Side-chain swaps in a minibinder against a HEPN domain-containing protein

The target is a HEPN domain-containing protein from unclassified Candidatus Micrarchaeota.

Target sequence: MTFEDCESKGLIRKSENAKDRVKQSLALGSKFLKSAQKNFQMDENEICEIIAYNALFHYARALLFNKGYIERSHSCLFIALKRLYPQLGEAINEADRIRVERHNLQYDGFASDAKSALYVLEFVRKFGKTSEELLGRQK

Starting binder: MKSLRERLIEQALEELREVLEEAGVSPADQEEVVEEFREAAERGDFDRALVVVYYAYRRFRMQNFDALLQVFNSFMEKMLFDLDDEEFRRRRRR

A model of the two together, with the target as the first chain:
């Protein structure tokens, strides 16, 4: 599926008001990232992973909103971001991989879940910092 | 008369019921999930509200977590965005 396919299906569209949503989306990303960290510290690894993943989506949406688009599909969100932010291509590919892998999550044991939770948490922290630097802190 | 906050919660509950119904979840099980979501949302415990939809996804072996997540995130956006809009409009009236 391409960016053009996403647009033709209405799963990505231009919106005059999209840029007004950037700040709120960054705030939601930051809020859920903090919650994920708290859950990791309480050894709630699965919950940490799910909340961190939700933070990731809000940061990703902020990037999309900054370009004047709104998504209606999570897969089309990352397809659009790959086109709109080629300089972030590796991070966006990894974010999309993490999205896909959550459907295939298997509970393998406490230690395995802790490593997975920590990986996702730290990835989202870095992704969020990059998003904030691009979109808000330098203006 | 219901507050804006109460209306947004009720809208989220209806959307949640629709997703669970489409997945074949029994009416009794739907109401159990909906009440857990309502209780968390009413007290502002949005981490717990997210956990409720995730555990429903796992418990009922649902095929589409993105649909449940969309209900939750649509609710969160309206809560944050509508509160900002209401405060902004109050300031403009002054």
């Amino acid at each position: 599926m391409t960016f053009e396919d996403c647009e033709s299906k209405g799963l990505i569209r231009k919106s005059e008001n999209a840029k007004d949503r950037v700040k709120q989306s960054l705030a939601l990303g930051s809020k859920f990232l903090k919650s994920a960290q708290k859950n990791f510290q309480m050894d709630e690894n699965e919950i940490c992973e799910i909340i961190a993943y939700n933070a990731l989506f809000h940061y990703a949406r902020a990037l999309l909103f900054n370009k004047g688009y709104i998504e209606r599909s999570h897969s089309c969100l990352f397809i659009a971001l790959k086109r709109l932010y080629p300089q972030l291509g590796e991070a966006i590919n990894e974010a999309d991989r993490i999205r896909v892998e959550r459907h295939n999550l298997q509970y393998d044991g406490f230690a395995s879940d802790a490593k997975s939770a920590l990986y996702v948490l730290e990835f989202v922290r870095k992704f969020g910092k990059t998003s904030e630097e691009l979109l808000g802190r330098q203006k | 008369m219901k507050s804006l906050r109460e209306r947004l919660i009720e809208q989220a509950l209806e959307e949640l019921r629709e997703v669970l119904e489409e997945a074949g979840v029994s009416p009794a099980d739907q109401e159990e999930v909906v009440e857990e979501f309502r209780e968390a949302a009413e007290r502002g415990d949005f981490d717990r509200a997210l956990v409720v939809v995730y555990y429903a996804y796992r418990r009922f072996r649902m095929q589409n977590f993105d649909a449940l997540l969309q209900v939750f995130n649509s609710f969160m956006e309206k809560m944050l965005f509508d509160l900002d809009d209401e405060e902004f409009r109050r300031r403009r009236r002054r």

All structures and outcomes here are computed predictions, untested by experiment.

Problem. Binder Val51 rests on target Ile47, while binder Tyr54 lies against target Glu46 and Ile50, hydrogen-bonding to the glutamate. How would Val51→Leu with Tyr54→Val change engagement with the target?

Solution. Predicted engagement weakens greatly, and no reliable bound arrangement emerges. Valine lacks tyrosine's reach and hydroxyl, a plausible cause, though the larger leucine may contribute.

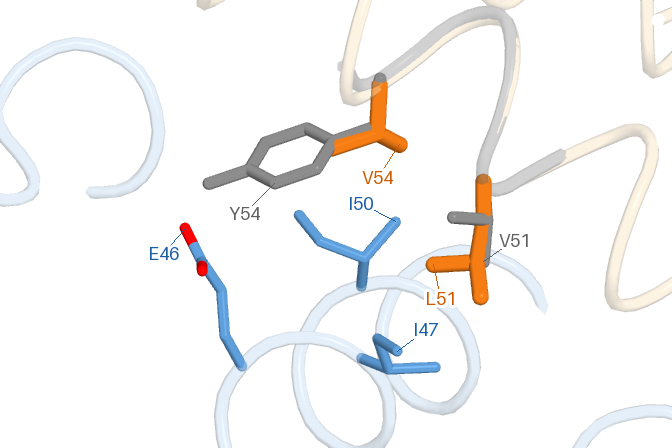
Val51→Leu and Tyr54→Val are overlaid on the starting pose, with old side chains gray, new ones orange, and target Glu46, Ile47 and Ile50 blue. The close-ups each come from a single predicted structure, whose polar contacts are dashed; some don't hold up in repeat predictions, and the text doesn't count them.

Problem. Binder Phe65 touches target Ile50 and Arg102, and binder Phe81 touches target Gln24. How would Phe65→Trp with Phe81→Tyr change the interaction?

Solution. The modelled interaction would weaken. Tyr81 keeps its contact, but Trp65 only grazes target Arg102 and Gln106, suggesting that the larger ring fits less well.

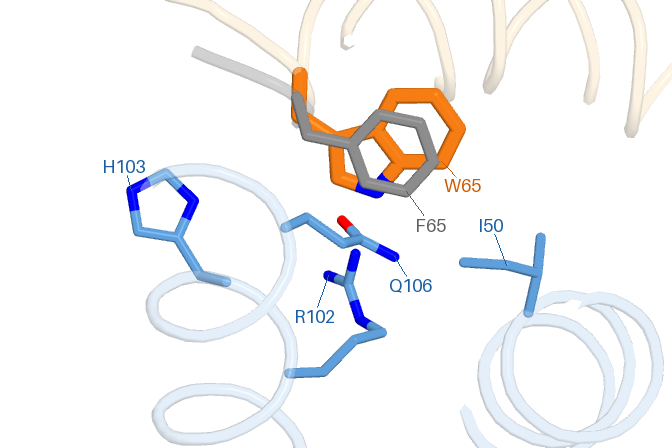
Phe65→Trp is shown with target Ile50, Arg102, His103 and Gln106.

Problem. Binder Leu50 nestles against target Ile50, Ile51 and Asn54, and binder Phe65 against target Ile50 and Arg102. Does Leu50→Gln with Phe65→Met compromise recognition?

Solution. Yes, predicted recognition suffers severely, and the binder cannot be placed with confidence. A polar amide probably suits the target's isoleucines poorly, although losing the ring may also matter.

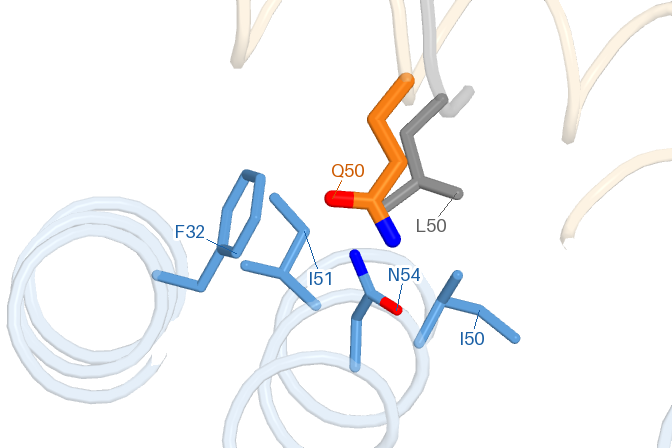
Leu50→Gln is shown with target Phe32, Ile50, Ile51 and Asn54.

Problem. Binder Leu50 meets target Ile50, Ile51 and Asn54, while binder Leu69 meets target His74. Does binding get worse or better with Leu50→Ala and Leu69→Phe?

Solution. Much worse, by prediction. Phe69 spreads across target Tyr53, Asn54, Phe57 and His74, but Ala50 hardly reaches the target, and binder Tyr54 loses target Glu46. The added ring apparently cannot offset these losses.

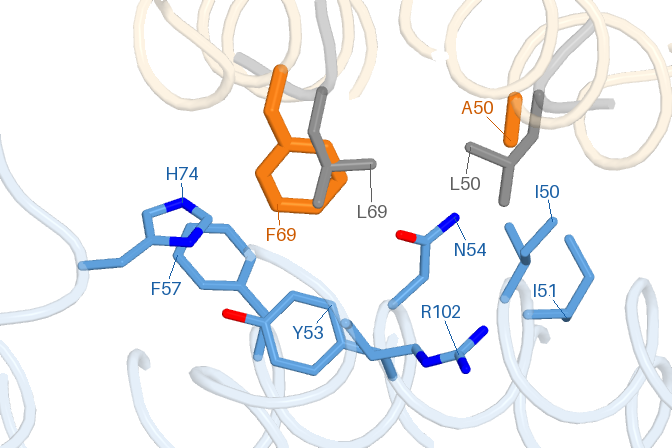
Leu50→Ala and Leu69→Phe are shown with target Ile50, Ile51, Tyr53, Asn54, Phe57 and His74.

Problem. Binder Leu50 covers target Ile50, Ile51 and Asn54, and binder Phe81 leans on target Gln24. Plainly, does Leu50→Glu with Phe81→His help or harm binding?

Solution. It greatly harms predicted binding. Glu50 hydrogen-bonds to target Asn54 but leaves target Ile50, His81 makes little contact, and the binder shifts. Burying a charge probably costs more than the new bond returns.

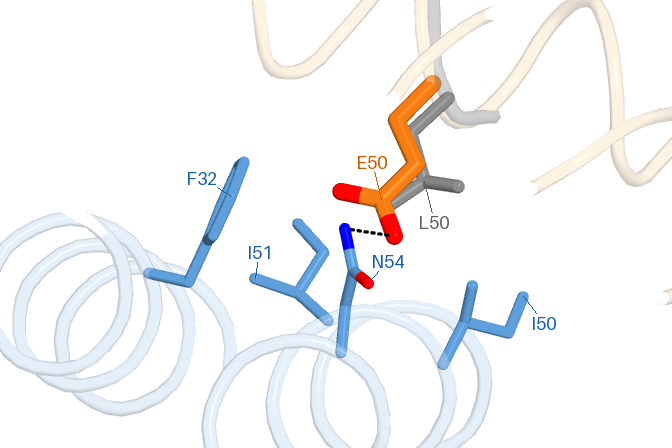
Leu50→Glu is shown with target Phe32, Ile50, Ile51 and Asn54.

Problem. Binder Tyr54 contacts target Glu46 and Ile50, and binder Phe72 contacts target Phe32. Binder Asp66 forms a salt bridge with target Arg102 and touches target His74 and His103. How would Tyr54→Asp, Asp66→Leu and Phe72→Asn change engagement?

Solution. Computed engagement weakens sharply, leaving no trustworthy pose. Losing either ring or the salt bridge could be responsible, as could placing an acid near target Glu46.

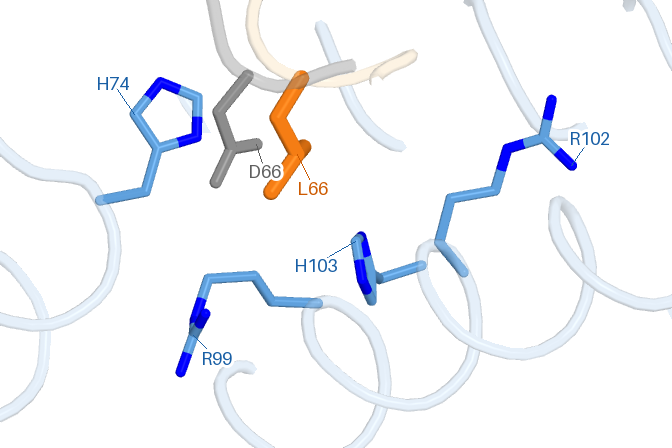
Asp66→Leu is shown with target His74, Arg99, Arg102 and His103.

Problem. Binder Asn73 hydrogen-bonds to target Asn54 and His58, and binder Glu77 forms salt bridges with target Arg21 and Arg61. How would Asn73→Asp with Glu77→Asp change the interaction?

Solution. It is expected to weaken. The binder shifts, Asp73 bonds to target His74 instead, and Asp77 keeps only the bridge to target Arg61. The lost amide donor and the shorter acid may both contribute.

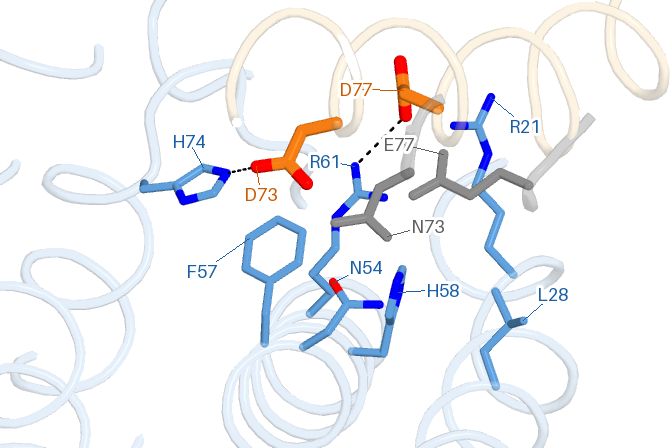
Asn73→Asp and Glu77→Asp are shown with target Arg21, Asn54, His58, Arg61 and His74.

Problem. Binder Leu69 touches target His74, and binder Met76 touches target Phe32. Does Leu69→Ile with Met76→Glu compromise recognition?

Solution. No, predicted recognition is about the same. Ile69 adds contact with target Tyr53, and Glu76 hydrogen-bonds to target Asn54 and His58, while binder Asn73 loses that histidine. Gains and losses seem to cancel. The starting binder remains the best design so far.

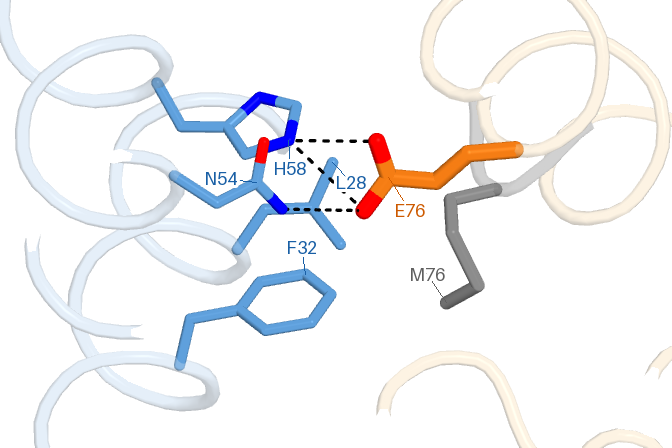
Met76→Glu is shown with target Leu28, Phe32, Asn54 and His58.

Problem. Leu50, in the binder's third helix, sits against target Ile50, Ile51 and Asn54. Gln70, in its fourth, brushes target His74. Is binding worse or better with Leu50→Pro and Gln70→Phe?

Solution. Far worse, the prediction says, and no dependable complex results. Proline lacks the backbone hydrogen a helix needs, so it may distort the helix as well as remove leucine's packing. The part played by Phe70 is unknown.

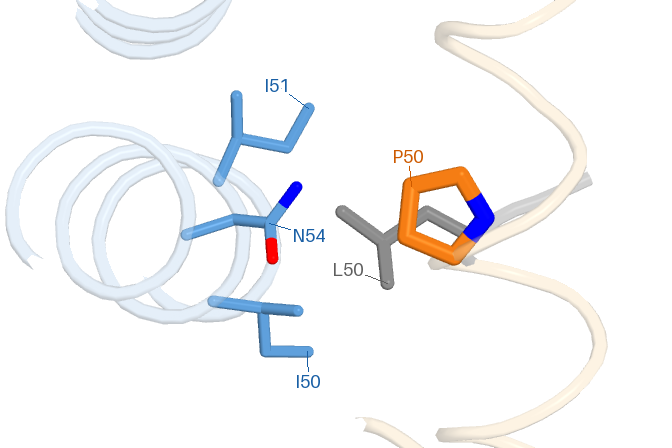
Leu50→Pro is shown with target Ile50, Ile51 and Asn54.

Problem. Binder Asp47 hydrogen-bonds to target Ser35 and touches target Ile51, while binder Phe81 rests on target Gln24. Does Asp47→Glu with Phe81→Ala help or harm binding?

Solution. It helps predicted binding, and this variant becomes the best design so far. Glu47 keeps the same partners, and Ala81 has no lasting contact. Binder Leu50 gains target Phe32, and binder Tyr54 and Tyr55 gain target Ile47. The third helix may settle more snugly, though neither swap can be credited alone.

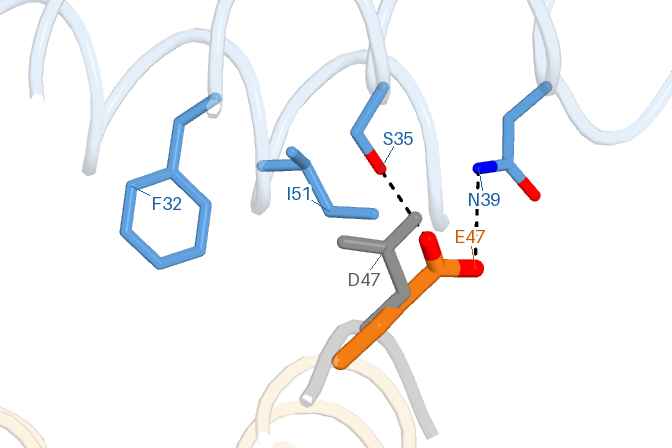
Asp47→Glu is shown with target Phe32, Ser35, Asn39 and Ile51.

Problem. In this new design, binder Glu47 contacts target Ser35 and Ile51, binder Leu69 contacts target Tyr53 and His74, and Glu32, in the binder's second helix, has no stable target partner. How would Glu32→Arg, Glu47→Asp and Leu69→Ser change engagement?

Solution. Modelled engagement strengthens, making this variant, which retains Ala81, the best design so far. Asp47 hydrogen-bonds to target Ser35 and Asn39, Ser69 bonds to target His74, and Arg32 stays unengaged. The binder shifts, bringing its Tyr54 to target Arg102. The new polar contacts may explain the gain, but the swaps' effects cannot be separated.

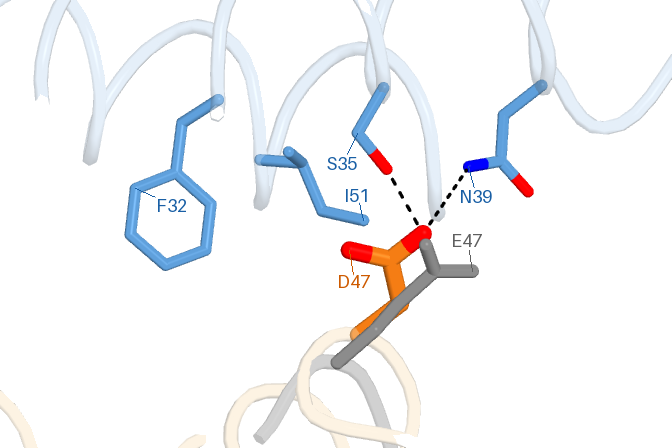
Glu47→Asp is shown with target Phe32, Ser35, Asn39 and Ile51.

Problem. Binder Tyr54 now lies on target Ile50 and Arg102, hydrogen-bonding to the arginine's backbone and side chain. Met62, in a binder loop, grazes target Leu105, and binder Gln70 has no lasting contact. How would Tyr54→Leu, Met62→Gln and Gln70→Asn change the interaction?

Solution. The predicted interaction would weaken greatly. Leu54 keeps only target Ile50, Gln62 is unengaged, and Asn70 merely brushes target Arg72 and His74. Hydrophobic bulk alone probably cannot replace tyrosine's ring and hydroxyl.

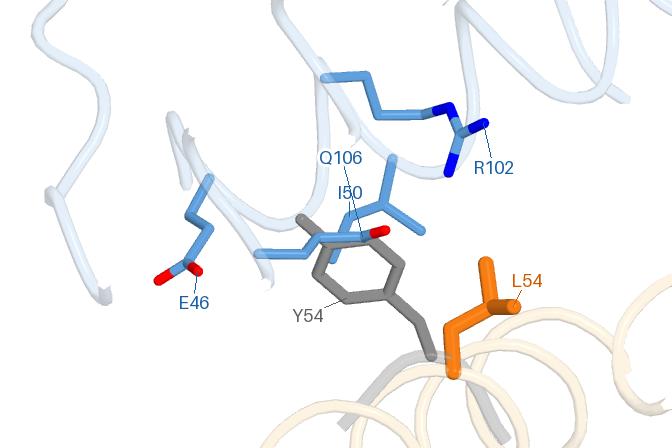
Tyr54→Leu is shown with target Glu46, Ile50, Arg102 and Gln106.

Problem. Binder Val51 touches target Ile47, while binder Asn73 bonds to target Asn54 and His58 and rests on target Phe57. Does Val51→Ile with Asn73→Gln compromise recognition?

Solution. No, computed recognition is essentially unaffected, and the swaps are not kept. Ile51 adds target Ile50 and Gln73 preserves the hydrogen bonds, though contacts with target Gln24 and Leu28 are lost elsewhere. Conserving each side chain's chemistry likely explains the tolerance.

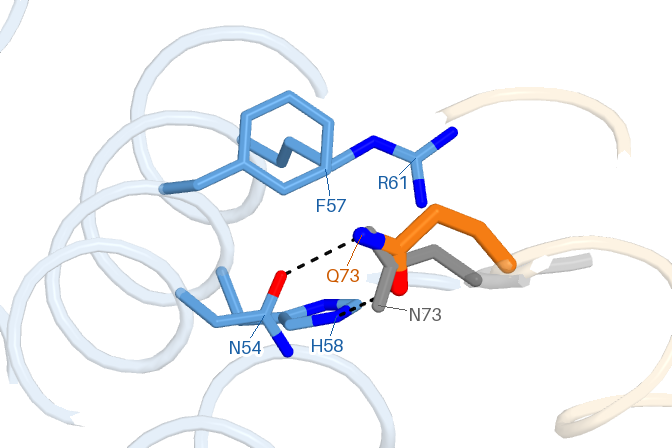
Asn73→Gln is shown with target Asn54, Phe57, His58 and Arg61.

Problem. Binder Phe65 touches target His103, and binder Leu68 has no stable target partner. Binder Glu77 pairs with target Arg21 and Arg61 and contacts target Gln24. Does binding get worse or better with Phe65→Trp, Leu68→Val and Glu77→Asp?

Solution. Much worse, as modelled. Asp77 keeps the salt bridges, but Trp65 lies on target Ile50 and Arg102, while binder Tyr54 loses its packing and backbone bond there with Arg102. The bulky tryptophan may crowd the tyrosine aside.

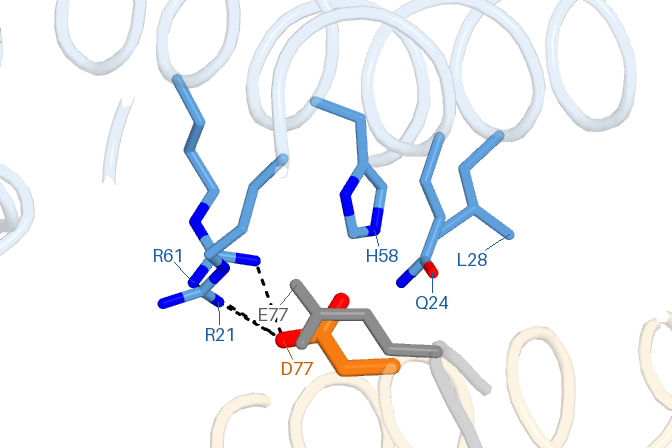
Glu77→Asp is shown with target Arg21, Gln24, Leu28, His58 and Arg61.

Problem. Binder Phe65 meets target His103, binder Asp66 meets target Ser73 and the His74 backbone, and binder Asn73 bonds to target Asn54 and His58. Do Phe65→Thr, Asp66→Thr and Asn73→Thr help or harm binding?

Solution. They harm predicted binding severely. Thr65, Thr66 and Thr73 touch target Tyr107, His74 and Phe57 respectively, but the old hydrogen bonds disappear. Short, branched threonine probably cannot reproduce them, and it is also a poor helix former.

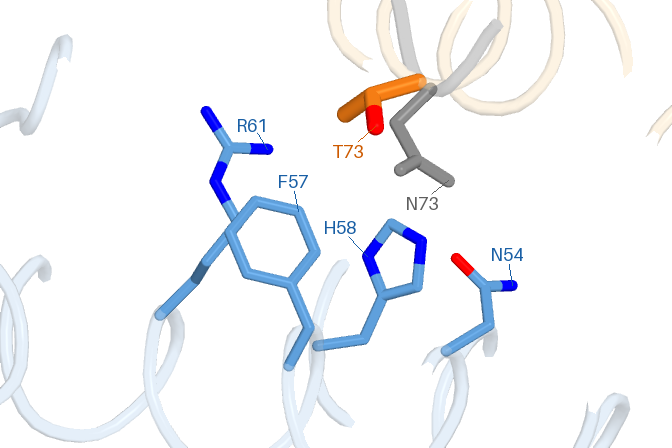
Asn73→Thr is shown with target Asn54, Phe57, His58 and Arg61.

Problem. Binder Arg48 grazes target Ile47, binder Asp66 contacts target Ser73 and His74, and binder Asn73 contacts target Asn54, Phe57 and His58. How would Arg48→Thr, Asp66→Asn and Asn73→Gln change engagement?

Solution. Predicted engagement weakens. Thr48 has no lasting contact, while Asn66 and Gln73 keep their partners, so the contacts do not explain the decline. Since Gln73 is tolerated in an earlier variant, the charges removed at binder positions 48 and 66 may matter.

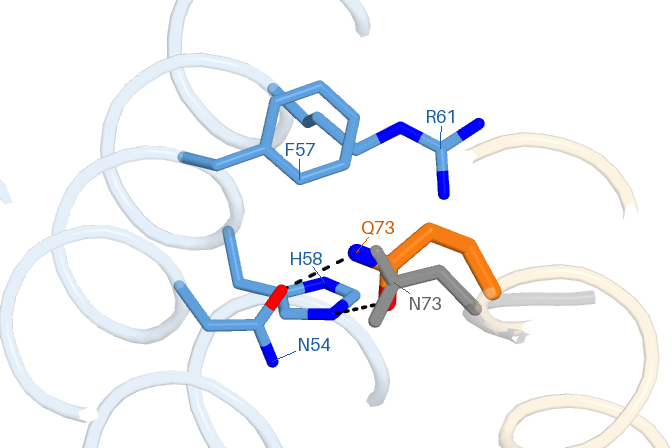
Asn73→Gln is shown with target Asn54, Phe57, His58 and Arg61.

The best design overall carries Glu32→Arg, Leu69→Ser and Phe81→Ala, with Asp47 restored. It is predicted to bind far better than the starting binder, through a confidently modelled interface.

Final binder: MKSLRERLIEQALEELREVLEEAGVSPADQERVVEEFREAAERGDFDRALVVVYYAYRRFRMQNFDALSQVFNSFMEKMLADLDDEEFRRRRRR

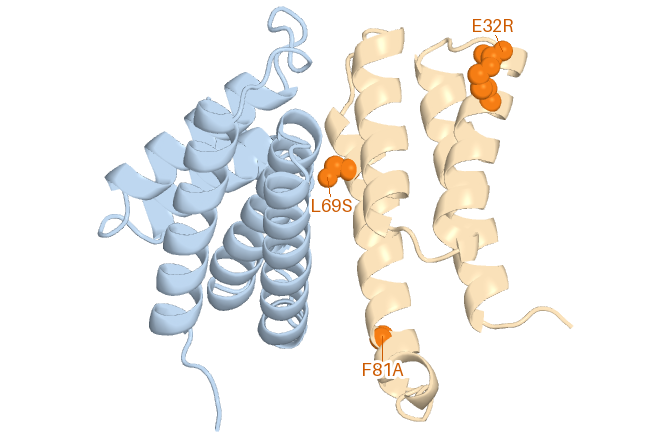
The whole final complex shows the target in pale blue and the binder in pale orange, with side chains that differ from the start as orange spheres.

The predictions favor an interface carried mainly by the binder's third and fourth helices. On the third, they favor an acid at 47 near target Ser35 and Asn39, leucine at 50 and valine or isoleucine at 51 against the target's isoleucines, and tyrosine at 54 to pack and hydrogen-bond at target Arg102. Binder Tyr57, Arg58 and Arg61, never varied here, bond to the target backbone between His103 and Tyr107.

On the fourth helix, they favor phenylalanine at 65, aspartate at 66 and serine at 69 around target His103 and His74, an amide at 73 for target Asn54 and His58, and glutamate at 77 for target Arg21 and Arg61. Binder Phe72, Met76 and Leu80 cover target Phe32 and Leu28, while position 81 can be small.

Because every variant combines swaps, the cautions are inferences. The predictions disfavor small, polar, charged or helix-breaking residues at binder position 50, loss of the tyrosine at 54, tryptophan at 65, and loss of the amide at 73.